Client: The target is Baseplate assembly protein W, with this sequence: MLGMDRRTGRFISGTEQLASRLLQVFTTQLSSRSRRRLFGSNVPDALARLTNQALVLQVKAEMFDAMLNPANGVLDFKPTRIQFEVVTDGLHAHIDGRWRGSDITVRVPIYDQ

My starting minibinder is: SVSAEPFKNLFAELEDFLSKIKATKDPAEKQKSLGDARRLVNQAKRILYKYLKKERPKYARKADKMLREISALQ

Predicted starting complex, target first:
């Protein structure tokens, strides 16, 4: 599948391609479509209240669940750890894992309004 | 095949969270956090049963132990 950055329309490669796919999964609410499919996650529903450890763990669990869901098309990435970085106007996930035979870290800006 | 490593890490963080709850002094904060812990353990069980067939025997027992500990503290 071609990796295209939905924000810029440019073709992308390497870990930017993986980051773009994960971003689409984590920003698309499950059940936002009627019957069609299981693409997405409950991450958008979980995000607004990351003010304590319980909410952090809930979002990590939802992200892991979504990465294991075959409908999301990201099973080529084998995550090992998810960490959050709280920034001034958003939240960035740093996801460690194996992809295409290499250990990588992918940064996904899952909330940056 | 599915990697269980993020789940094992999540579960270790849940165990750490419960340990911190046990040390919480404020009764209202403790009860709220125990509710959160119960919800999180149940969420972890759903992931376990949905995706992690090999890990089910060990982690189902650990999750059930945690739920009993939470109930005993509530």

Consultant: Every structure and binding outcome we discuss is a computational prediction, not a measurement.

Client: In the binder, Phe7 on helix 1 rests against target Phe64, and Ile47 on helix 2 against target Ala61, Phe64 and Asp65. Is complex formation favoured or disfavoured by Phe7Ser with Ile47Val?

Consultant: Disfavoured, in the prediction, so the starting design remains the parent. The variant has no reliable placement on the target. Both mutations remove nonpolar bulk near target Phe64, a plausible cost, but their effects cannot be separated.

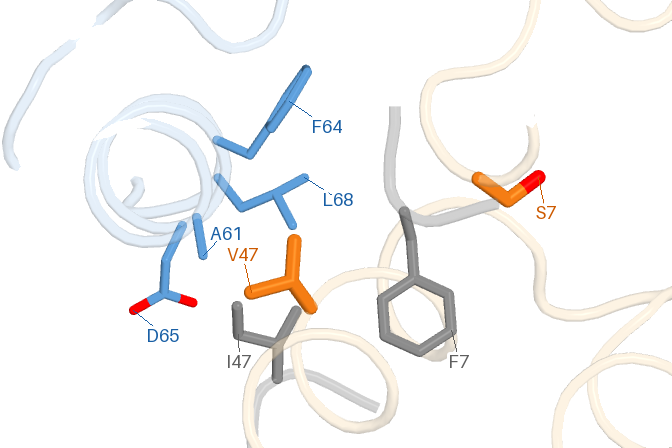
Binder mutations Phe7Ser and Ile47Val, with old side chains gray and new ones orange, beside target Ala61, Phe64, Asp65 and Leu68 in blue. Dashes in these pictures mark polar contacts in a single prediction; the description keeps to bonds found in a majority of the models.

Client: On helix 1, Pro6 touches target Phe64, Pro79 and Thr80, Leu10 touches target Ala61, and Glu13 meets target Leu57 and forms a salt bridge with Lys60. True or false: Pro6Asn, Leu10Val and Glu13Asp, together with Ile47Val, strengthen binding.

Consultant: False; predicted binding gets much weaker, and the new contacts are too uncertain to read. Shortening several side chains while replacing a rigid proline may leave the surfaces poorly fitted.

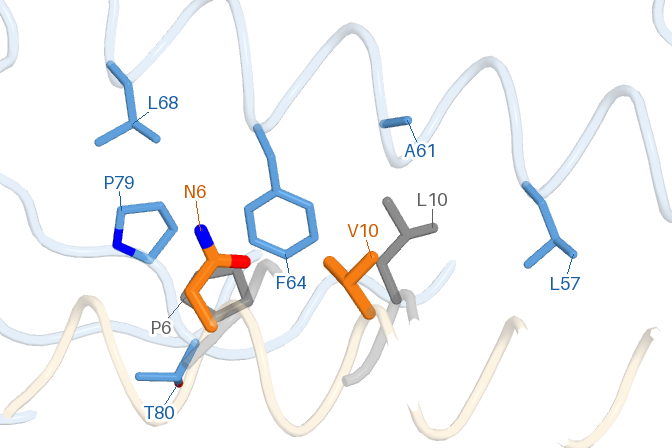
Pro6Asn and Leu10Val near target Ala61, Phe64, Pro79 and Thr80.

Client: I need a binder at least as good as the parent. Leu10 sits on target Ala61, and Leu40 on helix 2 covers target Ala54, Leu57 and Gln58. Does Leu10Val with Leu40Met clear that bar?

Consultant: No, it is predicted to fall far short, with no dependable bound arrangement. Valine reaches less far than leucine and methionine is more flexible, so either could loosen the packing.

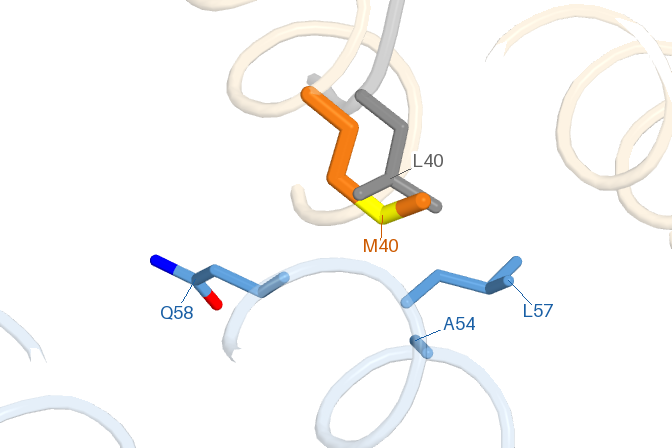
Leu40Met beside target Ala54, Leu57 and Gln58.

Client: Phe7 contacts target Phe64, and Phe17, further along helix 1, lies over target Gln53, Ala54 and Leu57. On helix 2, Asp36 touches target Ala54, while Gln43 touches target Ala61 and hydrogen bonds to Glu62. Describe the change in predicted affinity from Phe7Ile, Phe17Lys, Asp36Tyr and Gln43Trp.

Consultant: Predicted affinity falls sharply, and no trustworthy complex emerges. Lysine brings charge to a largely nonpolar patch, and the two new rings may crowd the interface, but no single mutation can be blamed.

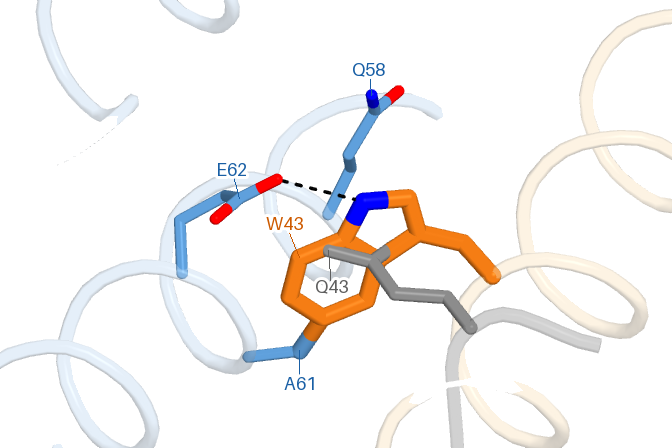
Gln43Trp beside target Gln58, Ala61 and Glu62.

Client: Glu13 lies against target Leu57 and pairs with Lys60, while Asp36 meets target Ala54. Do Glu13Arg and Asp36Glu favour or disfavour the complex?

Consultant: They strongly disfavour it in the model, leaving the binder's position uncertain. Arginine probably turns attraction to target Lys60 into repulsion, though Asp36Glu may contribute.

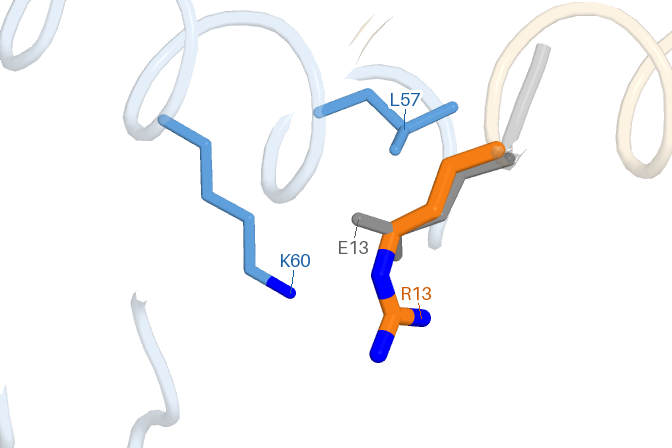
Glu13Arg beside target Leu57 and Lys60.

Client: Leu52, in the binder loop after helix 2, only grazes target Phe64. True or false: Leu52Ile strengthens binding.

Consultant: True, predicted binding improves, and this becomes the parent. Ile52 makes no consistent target contact, so the effect seems indirect, perhaps a shift in how the helices sit. Binder Leu10 now reaches target Phe64, Glu13 adds packing against target Lys60, and Tyr51 hydrogen bonds to the backbone of target Asp65. Meanwhile, binder Phe7 and Ile47 leave target Phe64, and Pro6 leaves target Thr80.

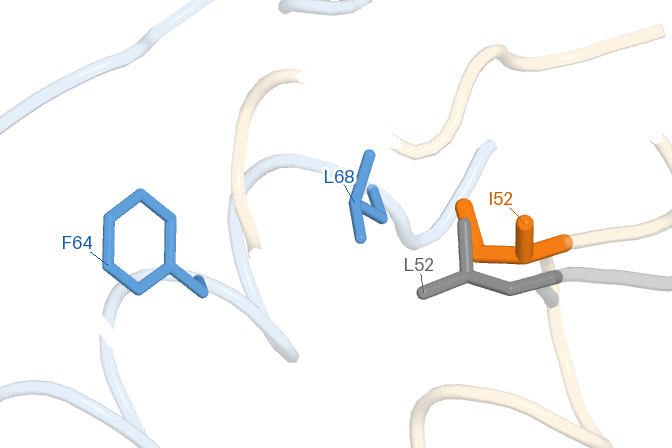
Leu52Ile with target Phe64 and Leu68.

Client: Binder Ile47 now rests on target Ala61 and Asp65. Is Ile47Asn at least as good as this parent?

Consultant: No, its predicted binding falls short. Asn47 keeps target Asp65 but loses Ala61. Binder Gln43 also loses that alanine, and Leu10 loses target Phe64. A polar amide is probably a poor partner for alanine's methyl group.

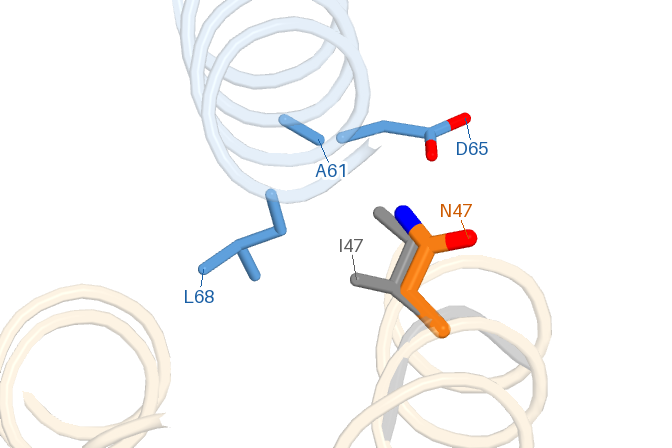
Ile47Asn beside target Ala61, Asp65 and Leu68.

Client: Pro6 sits against target Phe64 and Pro79, and Arg39 on helix 2 hydrogen bonds to target Gln58. How does predicted affinity change with Pro6Arg and Arg39Lys?

Consultant: Predicted affinity drops steeply. Arg6 contacts target Leu68 and Lys78 instead, and Lys39 has no lasting partner on the target. Binder Glu5 loses target Thr80, and Phe17 loses target Gln53. Both proline's compact fit and arginine's reach at position 39 may matter.

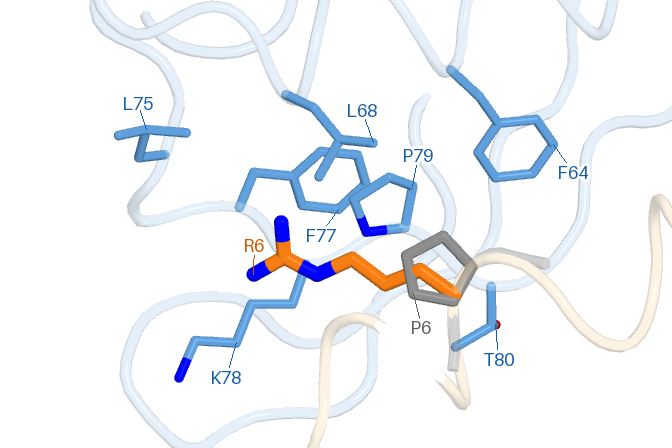
Pro6Arg among target Phe64, Leu68, Lys78 and Pro79.

Client: The binder's loop residue Ile52 has no regular contact with the target. Is complex formation favoured or disfavoured by Ile52Asp?

Consultant: Disfavoured, according to the prediction. Asp52 also stays off the target, but neighbouring Tyr51 loses its packing against target Asp65. A nonpolar residue at 52 may help position that tyrosine.

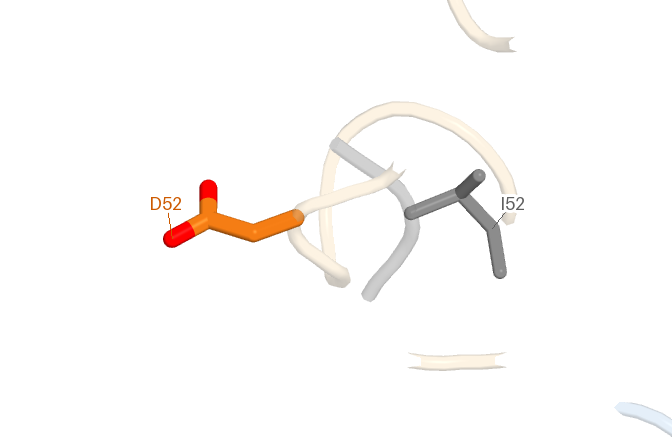
Ile52Asp, with the old binder laid onto the new pose and no target residue close enough to draw.

Client: Phe17 spans target Gln53, Ala54 and Leu57. True or false: Phe17Thr strengthens binding.

Consultant: False; computed binding gets far weaker. Thr17 retains only target Leu57. Binder Asp36 trades target Ala54 for a hydrogen bond to Asn52, Arg39 loses its bond to target Gln58, and Glu5 loses target Thr80. Threonine appears too small to cover the ring's patch, and the disturbance spreads along the interface.

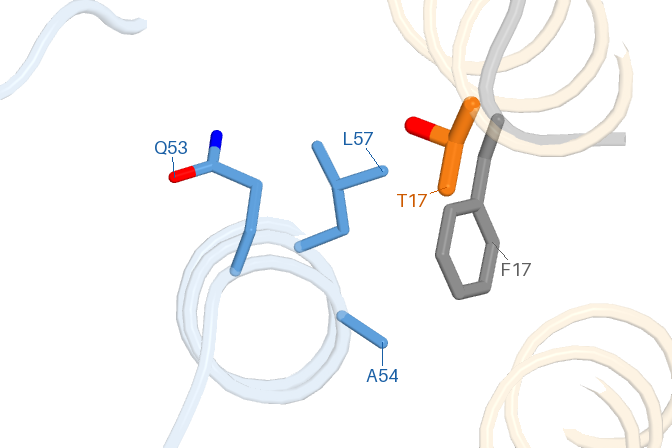
Phe17Thr beside target Gln53, Ala54 and Leu57.

Client: Thr24 lies in a binder loop without a stable target contact, while Gln43 touches target Ala61 and hydrogen bonds to Glu62. Does Thr24Val with Gln43Met at least match the parent?

Consultant: Yes, it is predicted to surpass it, and both mutations carry forward. Met43 gives up the hydrogen bond and lies against target Gln58 and Ala61, while Val24 stays off the target. Nonpolar packing may be worth more here than an exposed hydrogen bond that competes with water, though Val24 could help indirectly.

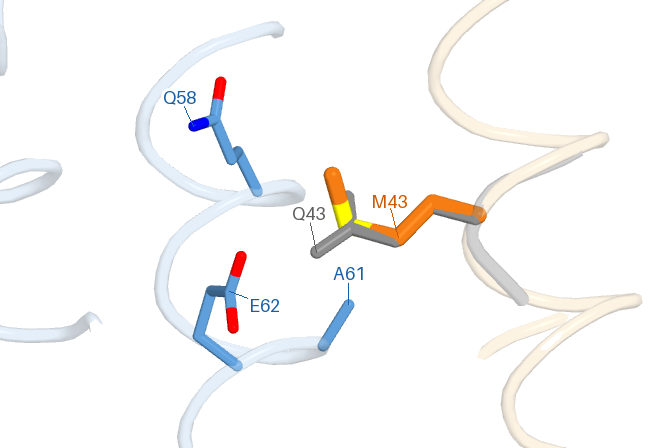
Gln43Met beside target Gln58, Ala61 and Glu62.

Client: Met43 has those two contacts, whereas Ala37 and Asn42 on helix 2 and Ala60 on helix 3 have no settled target partner. Describe the change in predicted affinity from Ala37Leu, Asn42Tyr, Met43Gln and Ala60Leu.

Consultant: Predicted affinity falls a long way, although Gln43 touches target Ala61 and hydrogen bonds to Gln58 and Glu62. Binder Leu40 loses target Ala54, and Tyr51 loses its bond to the backbone of target Asp65. Earlier parents carry glutamine at 43, so the other, bulkier replacements may share the blame by disturbing the binder's own helix packing.

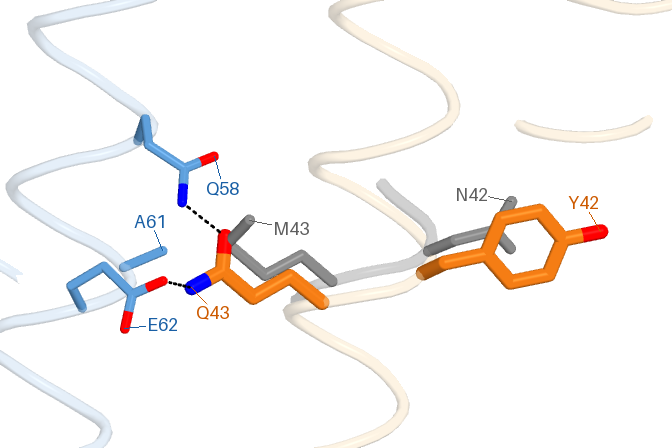
Met43Gln and Asn42Tyr with target Gln58, Ala61 and Glu62.

Client: Ser1 at the binder's tip and Glu29 on helix 2 do not engage the target. Glu13 contacts target Leu57 and Lys60, and Ile47 contacts target Ala61 and Asp65. Do Ser1Asp, Glu13Asp, Glu29Ile and Ile47Leu favour or disfavour the complex?

Consultant: They favour it in the model, making this the new parent. Ile29 reaches the target's Leu47, and binder Phe17 adds target Leu50. Asp13 keeps target Leu57 and the Lys60 salt bridge, the binder's Leu47 keeps both partners, and Asp1 remains free. Binder Pro6 loses target Pro79, and Leu10 loses target Phe64. The extended nonpolar patch plausibly outweighs those losses, but no mutation is isolated.

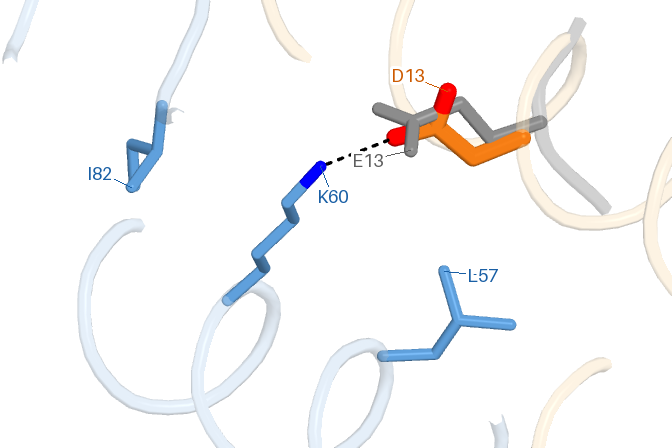
Glu13Asp with target Leu57, Lys60 and Ile82.

Client: On helix 1, Asn9 hydrogen bonds to the backbone of target Thr80, Phe17 covers target Leu50, Gln53, Ala54 and Leu57, and Ile21 brushes target Leu50. On helix 2, Tyr51 bonds to the side chain and backbone of target Asp65 and lies against Asp65, Leu68 and Asn69. True or false: Asn9Tyr, Phe17Tyr, Ile21Trp and Tyr51His strengthen binding.

Consultant: False; modelled binding is much weaker. Tyr9 touches target Thr80 and Arg81 without the hydrogen bond, Tyr17 loses target Leu50, and Trp21 finds no firm contact. His51 keeps only target Leu68 and the bond to Asp65's side chain. Binder Pro6 regains target Pro79, but Ile29 loses target Leu47. Both ends of the interface seem to suffer.

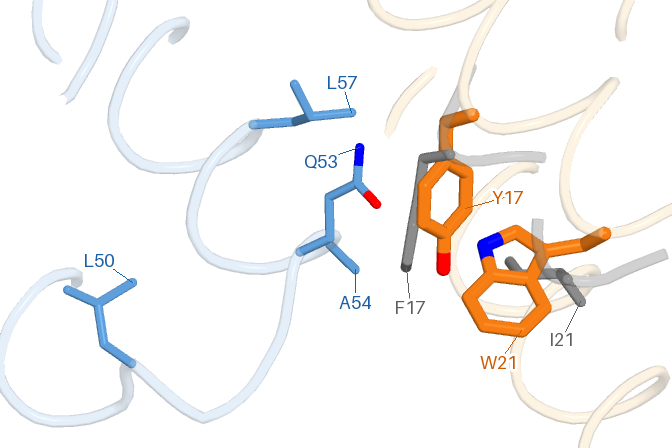
Phe17Tyr and Ile21Trp with target Leu50, Gln53, Ala54 and Leu57.

Client: The parent's Phe17 covers that patch from target Leu50 to Leu57. Does Phe17Val alone meet the parent's standard?

Consultant: No, it is predicted to fall well below it. Val17 touches only target Leu57, while binder Ile29 loses target Leu47 and Asp36 loses target Ala54. Valine fares like the similarly shaped threonine, suggesting that this site needs size as well as nonpolar character.

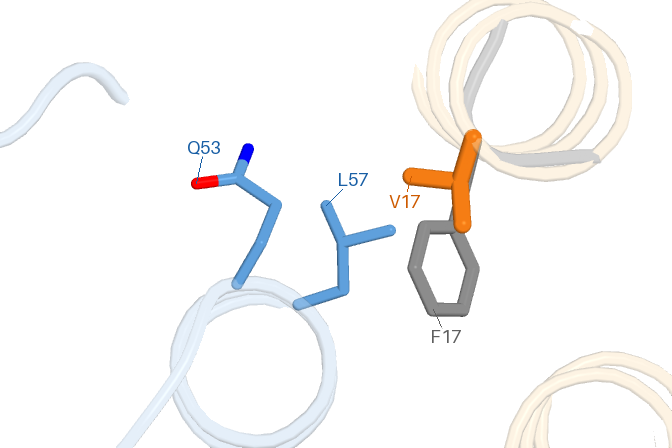
Phe17Val near target Gln53 and Leu57, with the old binder laid onto the new pose.

Client: With Phe17 on the same patch and Tyr51 against target Asp65, Leu68 and Asn69, what do Phe17Met and Tyr51Gln do to predicted affinity?

Consultant: Predicted affinity falls heavily, with no credible docking from which to read contacts. Replacing two broad rings with flexible chains probably removes support in both regions.

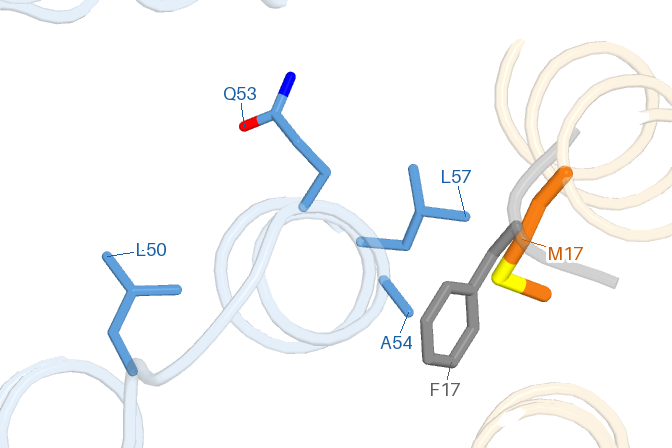
Phe17Met beside target Leu50, Gln53, Ala54 and Leu57.

Client: On helix 1, Phe7 now rests on target Leu68, and Lys20 skims target Leu50 and Gln53. Is complex formation favoured or disfavoured by Phe7Tyr with Lys20Met?

Consultant: Disfavoured, as computed. Tyr7 keeps target Leu68, Met20 settles against target Leu50, and binder Lys32 gains target Leu47. These contacts do not explain the decline.

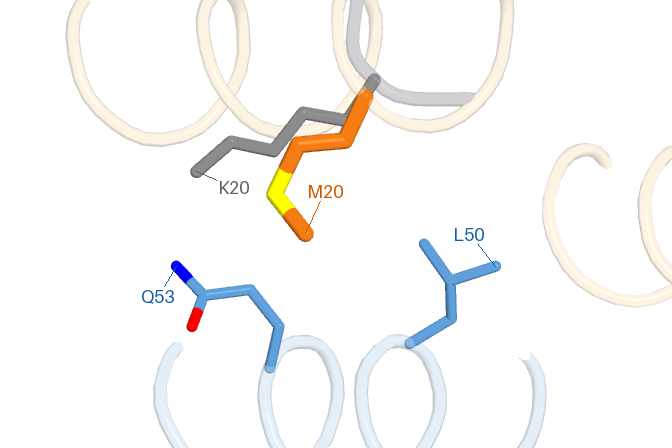
Lys20Met beside target Leu50 and Gln53.

Client: Which design comes out best overall?

Consultant: The one carrying Ser1Asp, Glu13Asp, Thr24Val, Glu29Ile, Gln43Met, Ile47Leu and Leu52Ile. It is predicted to bind far better than the start, with a confidently modelled interface. Its sequence is: DVSAEPFKNLFADLEDFLSKIKAVKDPAIKQKSLGDARRLVNMAKRLLYKYIKKERPKYARKADKMLREISALQ

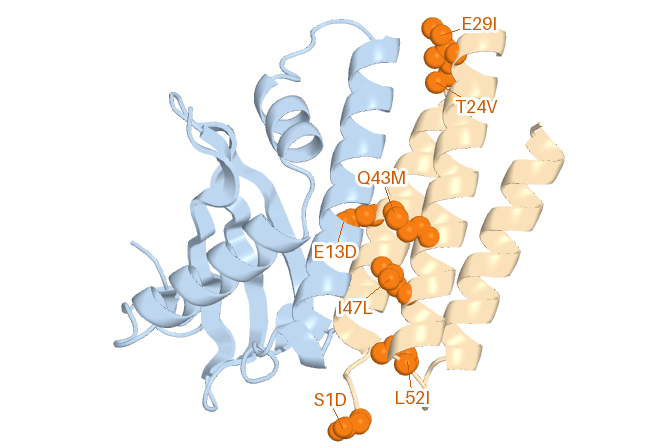
The whole final complex, with the target pale blue, the binder pale orange and side chains that differ from the start as orange spheres.

Client: What does this target want from a binder?

Consultant: The predictions favour a largely nonpolar face along the target's helical surface from Leu47 to Leu68. The clearest preference is the broad ring of binder Phe17, over target Leu50, Gln53, Ala54 and Leu57. Binder Leu10, Leu40, Met43 and Leu47 cover the middle, around target Leu57 and Ala61. Ile29 extends one end, and Pro6 and Phe7 meet target Phe64 and Leu68 at the other. Just off the interface, binder position 52 does best with isoleucine among the residues tried.

The favoured designs also keep specific polar partners: an acid at 13 for target Lys60, Asn9 for the backbone of target Thr80, Arg39 for target Gln58, and Lys50 and Tyr51 for target Asp65.

Single mutations argue against a small residue at binder position 17, a polar amide at 47 and an acid at 52. Less certainly, combined mutations argue against a positive charge at 13, shortening Leu10, and replacing Pro6 or Tyr51.